Computed binding of VH/VL variants to an anti-sigma factor antagonist from Tissierellia

The target is an anti-sigma factor antagonist from Tissierellia, possibly one domain of a longer protein.

Target sequence: MDVIKKDGIFYLSGEFDIFHAGNVESKIMEDYDKKSDLILDFSGVTFMDSTGLGILISMLKELEEDGNTILVKNATKRIKKVFEITELDKVFGIND

Starting antibody Fv, VH and VL, each chain numbered sequentially from its first residue: VH: QVQLVQSGGGLVKPGGSLRLSCAASGFTFDYFRMSWIRQAPGKGLEWVSDISWYRGSTEYADFVKGRLTISRDNVKNSMYLHMNSLRVEDTAVYYCARFGGFLDVWGQGTLVTVSA VL: EIVMTQSPGTLSLSPGETATLSCRASQMIDDDFVAWYQQRRGQAPRLLIYGASYRATDTPDRFRGSGSGTDFILTISRLEPEDFAVYYCQYRDKHLATFGQGTKLEIK

In silico complex, binder last:
Amino acid sequence: MDVIKKDGIFYLSGEFDIFHAGNVESKIMEDYDKKSDLILDFSGVTFMDSTGLGILISMLKELEEDGNTILVKNATKRIKKVFEITELDKVFGIND
Amino acid sequence: QVQLVQSGGGLVKPGGSLRLSCAASGFTFDYFRMSWIRQAPGKGLEWVSDISWYRGSTEYADFVKGRLTISRDNVKNSMYLHMNSLRVEDTAVYYCARFGGFLDVWGQGTLVTVSA
Amino acid sequence: EIVMTQSPGTLSLSPGETATLSCRASQMIDDDFVAWYQQRRGQAPRLLIYGASYRATDTPDRFRGSGSGTDFILTISRLEPEDFAVYYCQYRDKHLATFGQGTKLEIK
């Protein structure tokens, strides 16, 4: 799972699961400026499981303490379905 | 460690009531949809009910209507199944499970026996 | 209403063989909402395959899910002793959850 920051956006690529999500949260939170919403680009995310969802939710809980949220952009149709069936599309801006 | 620990089963007579409990740990319970699934002795899995984290909306299998009620307490990281008007055919092991797009974490199961 | 029908009811094989388990939906369904669960004797079920073909966490690569539309297959290559269990397919969308009746994979 690779994370690249560009122009205030974190681009994720690969499989977002228990085997590949190891340091994803720490990589993002180290470089996140904490003054605005966290924007994650999912165009390179090929797979996500409940470990990936749990990491997103953990970061969301932390960001909400400062009045910020997480916006997930450019998820594939398959990944969007995971957000929709879990109703997490209501929080992560999946359809914006 | 992600875990669901169940409690509250037992023996009850037909028409009786029970409350099953499912306590979550190791994950942020507040943002997960949760499920109850049952399995009668020697039978397959049967979905019972879901509860959403979003506005607490609920879904029930058709056989449940009016008798079983799902609820959650996000302060206690717990989900409940309130069982009323129990019938002999409700005898089963009841599982709670986390729904993260699929049922990826399961509790250990709680036996409910409805017998005259 | 969507019904998931599994076949065979029981499959008797030896370790090292390949098992093929079928699951058929009563109508066309989205394969992204199809999952397979394993239940060993005396244990809670565990997620094995989701989205018809993706292996869940800790699922060995000898387990392979396939299919779309109405017909879904679980293939288990090089059967190990721990693979002799009951297998359930499931269709699950936002409002409905339906399990198949199960296939018991037993040692010959």

All structures and binding outcomes reported here are computed, the outcomes by a model that scores predicted interfaces; none is measured.

The first trial tests T28R in CDR-H1 of VH. The predicted affinity class for T28R is strongly compromised relative to the starting design, which remains the working design. VH Thr28 rests against target Ile57 and Lys61. With arginine the model no longer places the residue with confidence, so its new contacts cannot be described. A likely factor is charge, since arginine brings a second positive group close to Lys61 of the target.

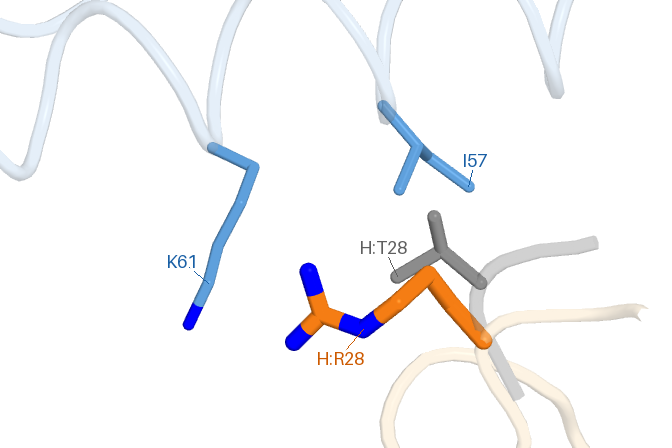
Close-up of VH T28R with target residues Ile57 and Lys61; the old side chain is gray, the new one orange and the target blue. Each close-up shows one of several predicted models, with close polar atoms joined by dashes; the discussion ignores those that don't recur across predictions.

The next trial tests Y31G, also in CDR-H1 of VH. Y31G within the binding region of the binder is predicted to disfavor binding to the target, and it is not kept. VH Tyr31 lies against target Ile57, Leu60 and Leu88 and hydrogen-bonds to Glu64. Glycine retains only marginal contact with Ile57 and Leu88. Nearby, VH Trp53 and Tyr54 also lose contacts with the target, while VH Phe32 gains one with Gly54. The simplest inference is that glycine has no side chain to replace the ring and hydroxyl of tyrosine.

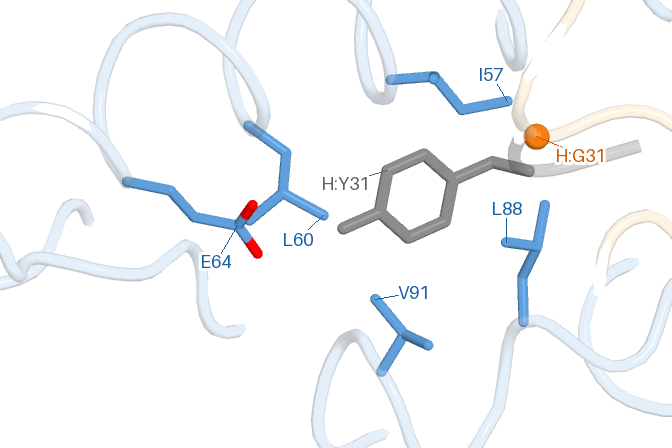
Close-up of VH Y31G with target residues Ile57, Leu60, Glu64, Leu88 and Val91.

G100D places an acidic side chain at a glycine in CDR-H3 of VH. So, the G100D variant versus the working design: the variant is predicted to bind far weaker, and the glycine stays. VH Gly100 makes only slight contact with target Ser50, Leu53 and Thr86, and the model gives no dependable placement for the aspartate. The glycine may matter for the space it leaves, which a bulkier, charged residue would have to fill beside uncharged target residues.

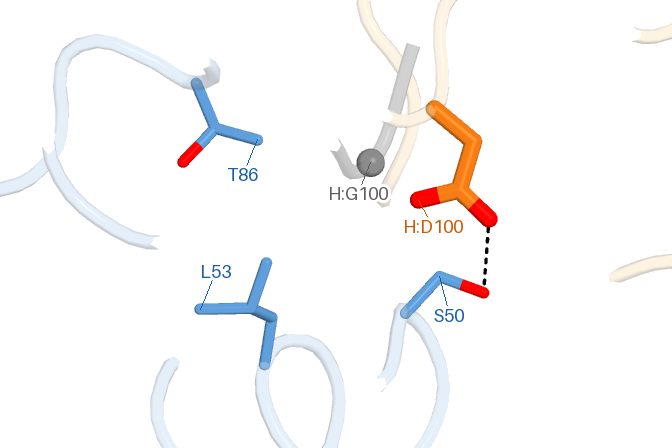
Close-up of VH G100D with target residues Ser50, Leu53 and Thr86.

The following trial combines R33K in CDR-H1 with R55G in CDR-H2, both in VH. Our model estimated that R33K/R55G boosted binding, and both mutations enter the working design. VH Arg33 only grazes target Ile85 and Glu87. Lys33 forms a salt bridge with Glu87, lies against it, and hydrogen-bonds to the backbone of Ile85. Position 55 has no steady target contact before or after. The new contacts of Lys33 offer a plausible reason for the gain, but the two mutations were not tested separately. Some neighboring contacts shift: the hydrogen bond of VH Ser52 to Glu87 is lost, and that of VH Trp53 moves from the backbone of Thr86 to the backbone of Glu87.

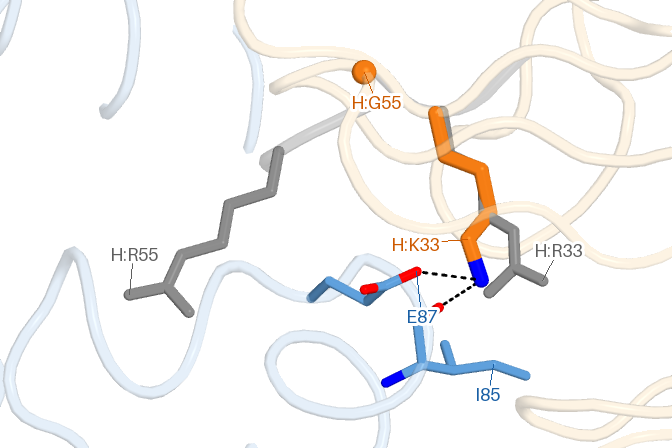
Close-up of VH R33K/R55G with target residues Ile85 and Glu87.

D30N alters CDR-L1 of VL. Relative to the working design, D30N is predicted to make the interaction with the target much weaker, and Asp30 is retained. VL Asp30 forms a salt bridge with target Lys81. Asparagine is close in size but uncharged, so it cannot form that salt bridge, which is the likely source of the loss. The variant's own placement is uncertain.

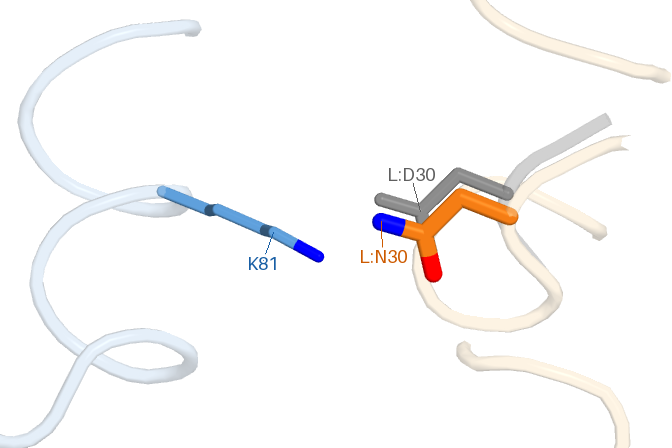
Close-up of VL D30N with target residue Lys81, the variant laid onto the pose of the earlier design.

D93S removes another acidic residue from VL, this time in CDR-L3. Carrying D93S, the binder is predicted to bind worse than the working design, and the mutation is dropped. Both Asp93 and Ser93 make only slight contact with target Ile85, so the contacts do not explain the result.

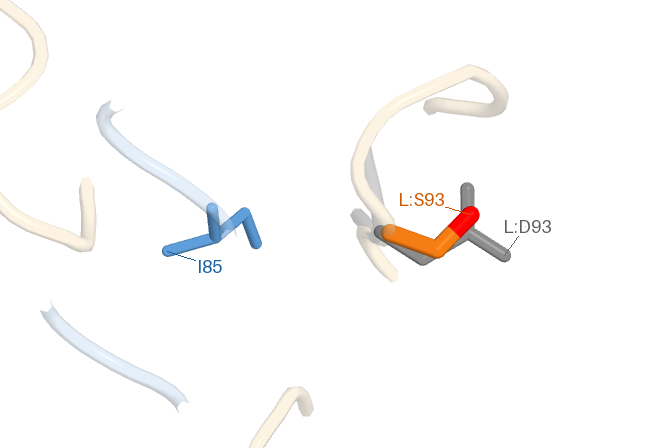
Close-up of VL D93S with target residue Ile85.

K33L returns to the lysine introduced earlier in CDR-H1 of VH. The predicted affinity class for K33L is compromised, and Lys33 stays. Leucine still lies against target Glu87 but loses both the salt bridge to it and the hydrogen bond to the backbone of Ile85. VH Tyr31 regains contact with Leu88, which evidently does not compensate. The likely reason is that a nonpolar side chain cannot satisfy the charge of Glu87.

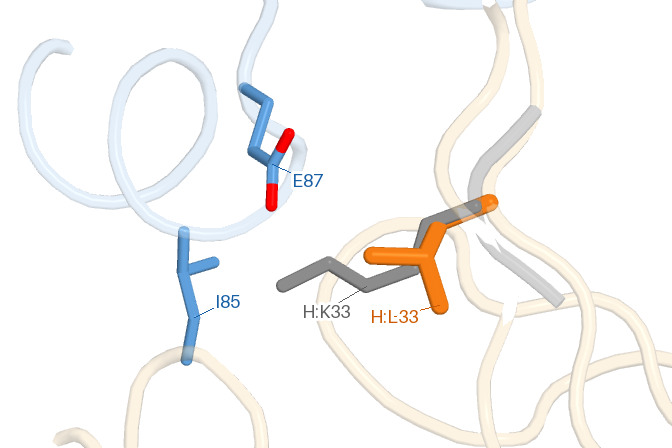
Close-up of VH K33L with target residues Ile85 and Glu87.

Two VL mutations are then made together, Y54W in CDR-L2 and K94D in CDR-L3. Y54W/K94D within the binding region of the binder is predicted to disfavor binding to the target, and neither is kept. Trp54 preserves the contacts of Tyr54 with target Phe47 and Arg78 but loses its hydrogen bond to Arg78. At position 94, lysine lies along target Glu87, whereas aspartate only brushes Ile85. Exchanging a positive for a negative charge near Glu87 is probably unhelpful, though the pair does not show how much each mutation contributes.

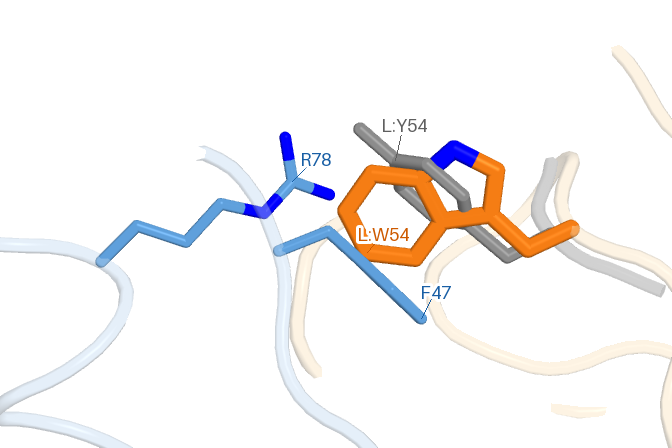
Close-up of VL Y54W with target residues Phe47 and Arg78.

K33Y puts an aromatic residue at position 33 of VH. So, the K33Y variant versus the working design: the variant is predicted to bind far weaker, and Lys33 again remains. The lysine's salt bridge to target Glu87 is the main feature at risk, because tyrosine carries no positive charge. The model does not settle on a reliable position for the tyrosine, so which contacts it makes instead is unknown.

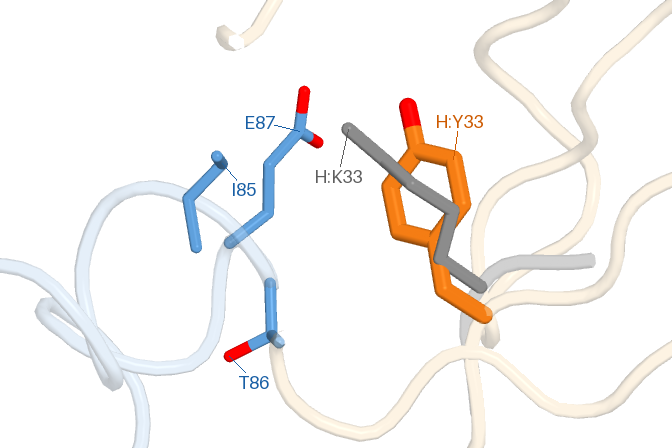
Close-up of VH K33Y with target residues Ile85, Thr86 and Glu87.

G101I fills the second glycine of the pair in CDR-H3 of VH. Our model estimated that G101I boosted binding, and Ile101 joins the working design. VH Gly101 has only slight contact with target Ile85 and Thr86. Isoleucine reaches Asp49, Ser50 and Val82, probably helping by adding nonpolar surface where glycine offers almost none. The gain comes despite two lost contacts in VL, between Tyr50 and Asp49 and between Thr57 and Ile18.

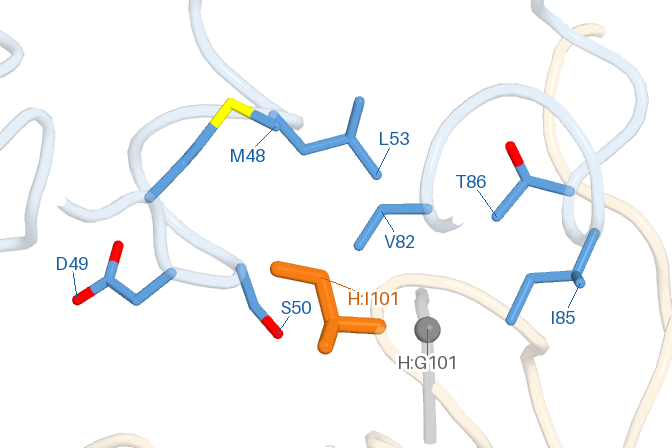
Close-up of VH G101I with target residues Met48, Asp49, Ser50, Leu53, Val82, Ile85 and Thr86.

T28F revisits position 28 in CDR-H1 of VH. Relative to the working design, T28F is predicted to make the interaction with the target stronger, and Phe28 is carried forward. Like threonine, phenylalanine lies against target Ile57 and Lys61, and it adds contact with Ser58. A larger, uncharged side chain appears to suit this site, since it covers more of the helix without placing a positive charge near Lys61.

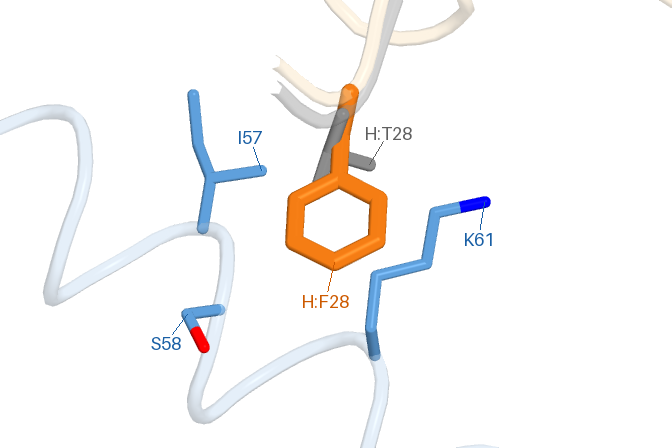
Close-up of VH T28F with target residues Ile57, Ser58 and Lys61.

The next trial joins S52R in CDR-H2 with G100F in CDR-H3, both in VH. Carrying S52R/G100F, the binder is predicted to bind far worse than the working design, and both are rejected. The new residues do make contacts: Arg52 forms a salt bridge with target Glu87, and Phe100 lies against Asp49, Ser50, Leu53 and Thr86. However, VH Lys33 loses its contact with Glu87 and its hydrogen bond to the backbone of Ile85, and VH Trp53 loses its hydrogen bond to the backbone of Glu87. One reading is that the added bulk displaces established contacts, but the two mutations cannot be judged separately here.

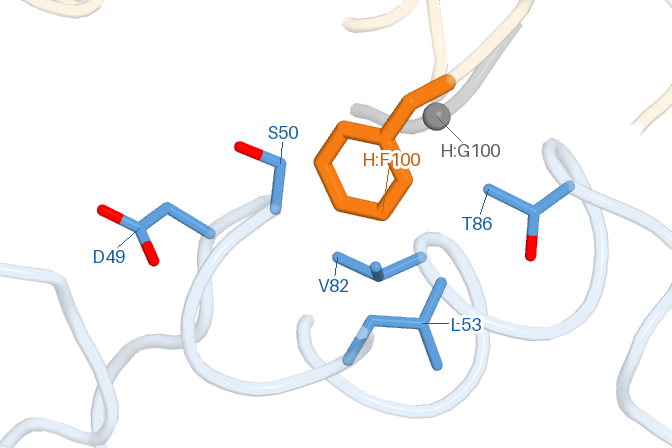
Close-up of VH G100F with target residues Asp49, Ser50, Leu53, Val82 and Thr86.

S52Y changes position 52 of VH alone. The predicted affinity class for S52Y is severely compromised, and Ser52 is retained. Serine touches target Glu87 only lightly, whereas tyrosine lies against it and hydrogen-bonds to it. In exchange, VH Lys33 again loses its contact with Glu87 and its hydrogen bond to the backbone of Ile85, and VH Tyr31 loses contact with Val91. The backbone of VH Ile101 gains a hydrogen bond to Ser50. Tyrosine's size probably crowds Lys33 at Glu87, making the exchange a poor one.

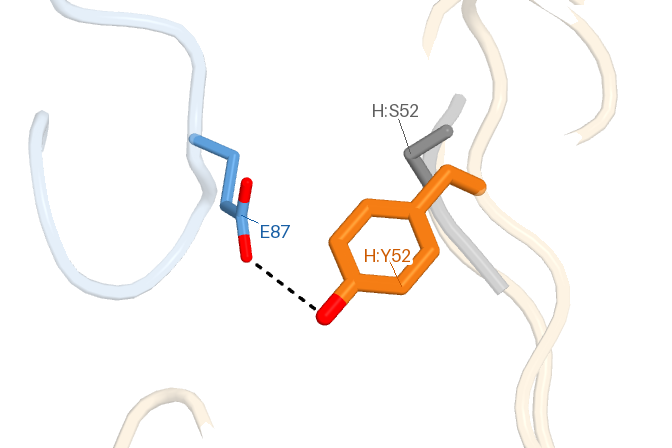
Close-up of VH S52Y with target residue Glu87.

F28L keeps position 28 of VH nonpolar but removes the ring. F28L within the binding region of the binder is predicted to disfavor binding to the target strongly, so Phe28 stays. Leucine keeps contact with target Ile57 and Lys61 but not Ser58, and VH Tyr31 loses contact with Lys61 and Val91. The smaller, non-aromatic side chain probably covers too little of the surface.

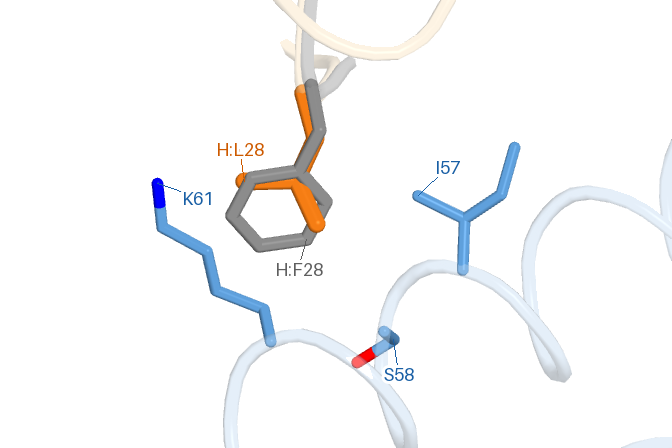
Close-up of VH F28L with target residues Ile57, Ser58 and Lys61.

R55N falls in CDR-L2 of VL. So, the R55N variant versus the working design: the two are predicted to bind about the same, and Arg55 is left in place. The arginine only skims target Phe47, and the asparagine has no steady target contact. With so little contact to lose, a neutral result is unsurprising.

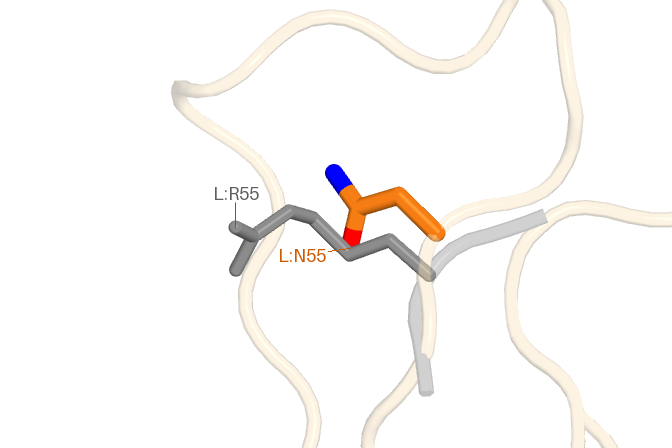
Close-up of VL R55N, where no target residue is close enough to be drawn.

F32Y adds a hydroxyl group to an aromatic residue in CDR-H1 of VH. Our model estimated that F32Y boosted binding, and Tyr32 enters the working design. Both residues lie against target Ile57, and the hydroxyl makes no recorded hydrogen bond to the target. The one gained contact is in VL, between Thr57 and Ile18, so the contacts leave the improvement largely unexplained.

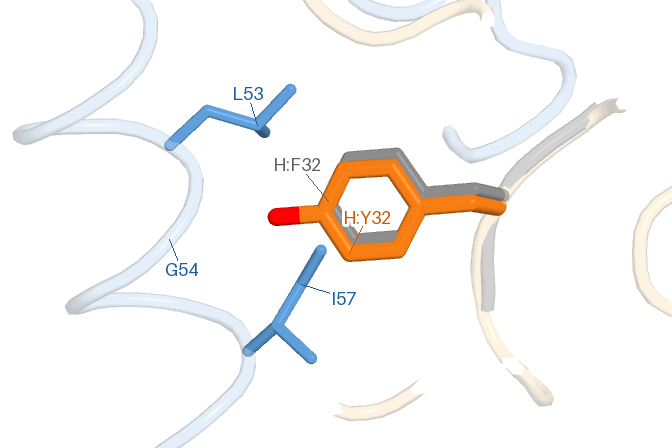
Close-up of VH F32Y with target residues Leu53, Gly54 and Ile57.

G100D is then tried again in VH, now in the improved background. Relative to the working design, G100D is predicted to make the interaction with the target weaker, and Gly100 is kept. This time the aspartate is placed, lying against target Ser50, but VL Tyr50 loses its hydrogen bond to the backbone of Met48. As before, a side chain at this position seems to cost more than its contacts return.

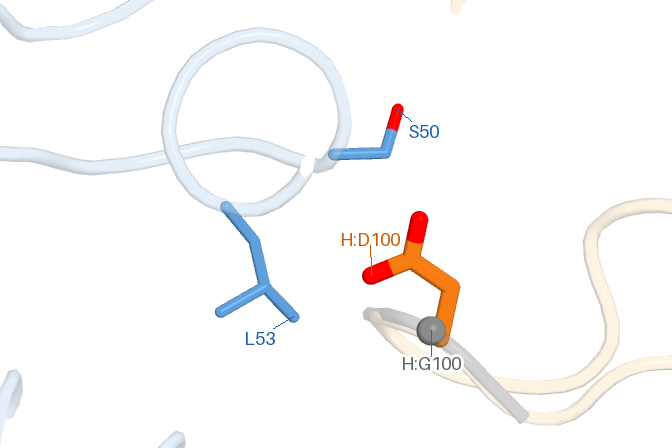
Close-up of VH G100D in the later background with target residues Ser50 and Leu53.

The best design overall is therefore the one carrying T28F, F32Y, R33K, R55G and G101I in VH, with VL unchanged. It is predicted to bind far better than the starting design.

Final design, VH and VL: VH: QVQLVQSGGGLVKPGGSLRLSCAASGFFFDYYKMSWIRQAPGKGLEWVSDISWYGGSTEYADFVKGRLTISRDNVKNSMYLHMNSLRVEDTAVYYCARFGIFLDVWGQGTLVTVSA VL: EIVMTQSPGTLSLSPGETATLSCRASQMIDDDFVAWYQQRRGQAPRLLIYGASYRATDTPDRFRGSGSGTDFILTISRLEPEDFAVYYCQYRDKHLATFGQGTKLEIK

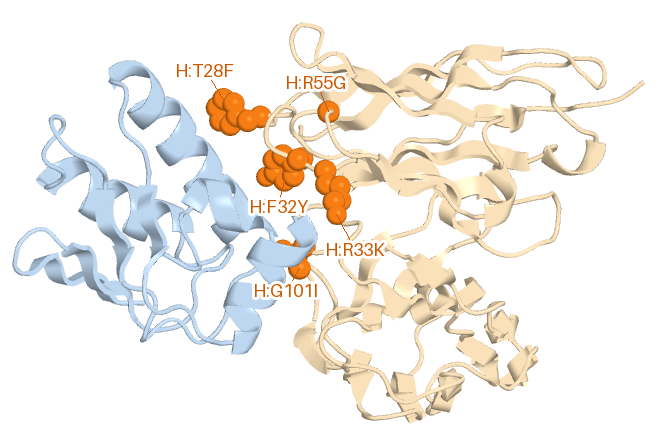
The whole final complex, with the target pale blue, the binder pale orange and the side chains that differ from the start shown as orange spheres.

Taken together, the predictions favor a binder that matches two features of this target: a partly nonpolar helical surface around Ile57, and charged groups at Lys81 and Glu87. In VH, position 28 favors a large aromatic residue; phenylalanine does better than threonine or leucine, and arginine fares badly in the starting background. Position 31 favors tyrosine over glycine, and position 32 favors tyrosine over phenylalanine, for reasons that remain unclear. Position 33 favors lysine, which pairs with Glu87; leucine and tyrosine are both worse, while its advantage over arginine was seen only together with R55G.

Position 52 favors a small serine over tyrosine, and arginine there failed only in combination with G100F. In CDR-H3, neighboring glycines behave differently: position 101 gains from isoleucine, while position 100 is best left as glycine, with aspartate worse in two backgrounds and phenylalanine worse alongside S52R. In VL, the predictions favor keeping Asp30 for Lys81, and Asp93 as well, though its role is unexplained. Tyr54 and Lys94 are also best kept, with the caution that they were changed only as a pair. VL position 55 appears tolerant. The main things to avoid are positive charge at VH position 28, loss of the charges facing Lys81 and Glu87, and bulk that disturbs VH Lys33.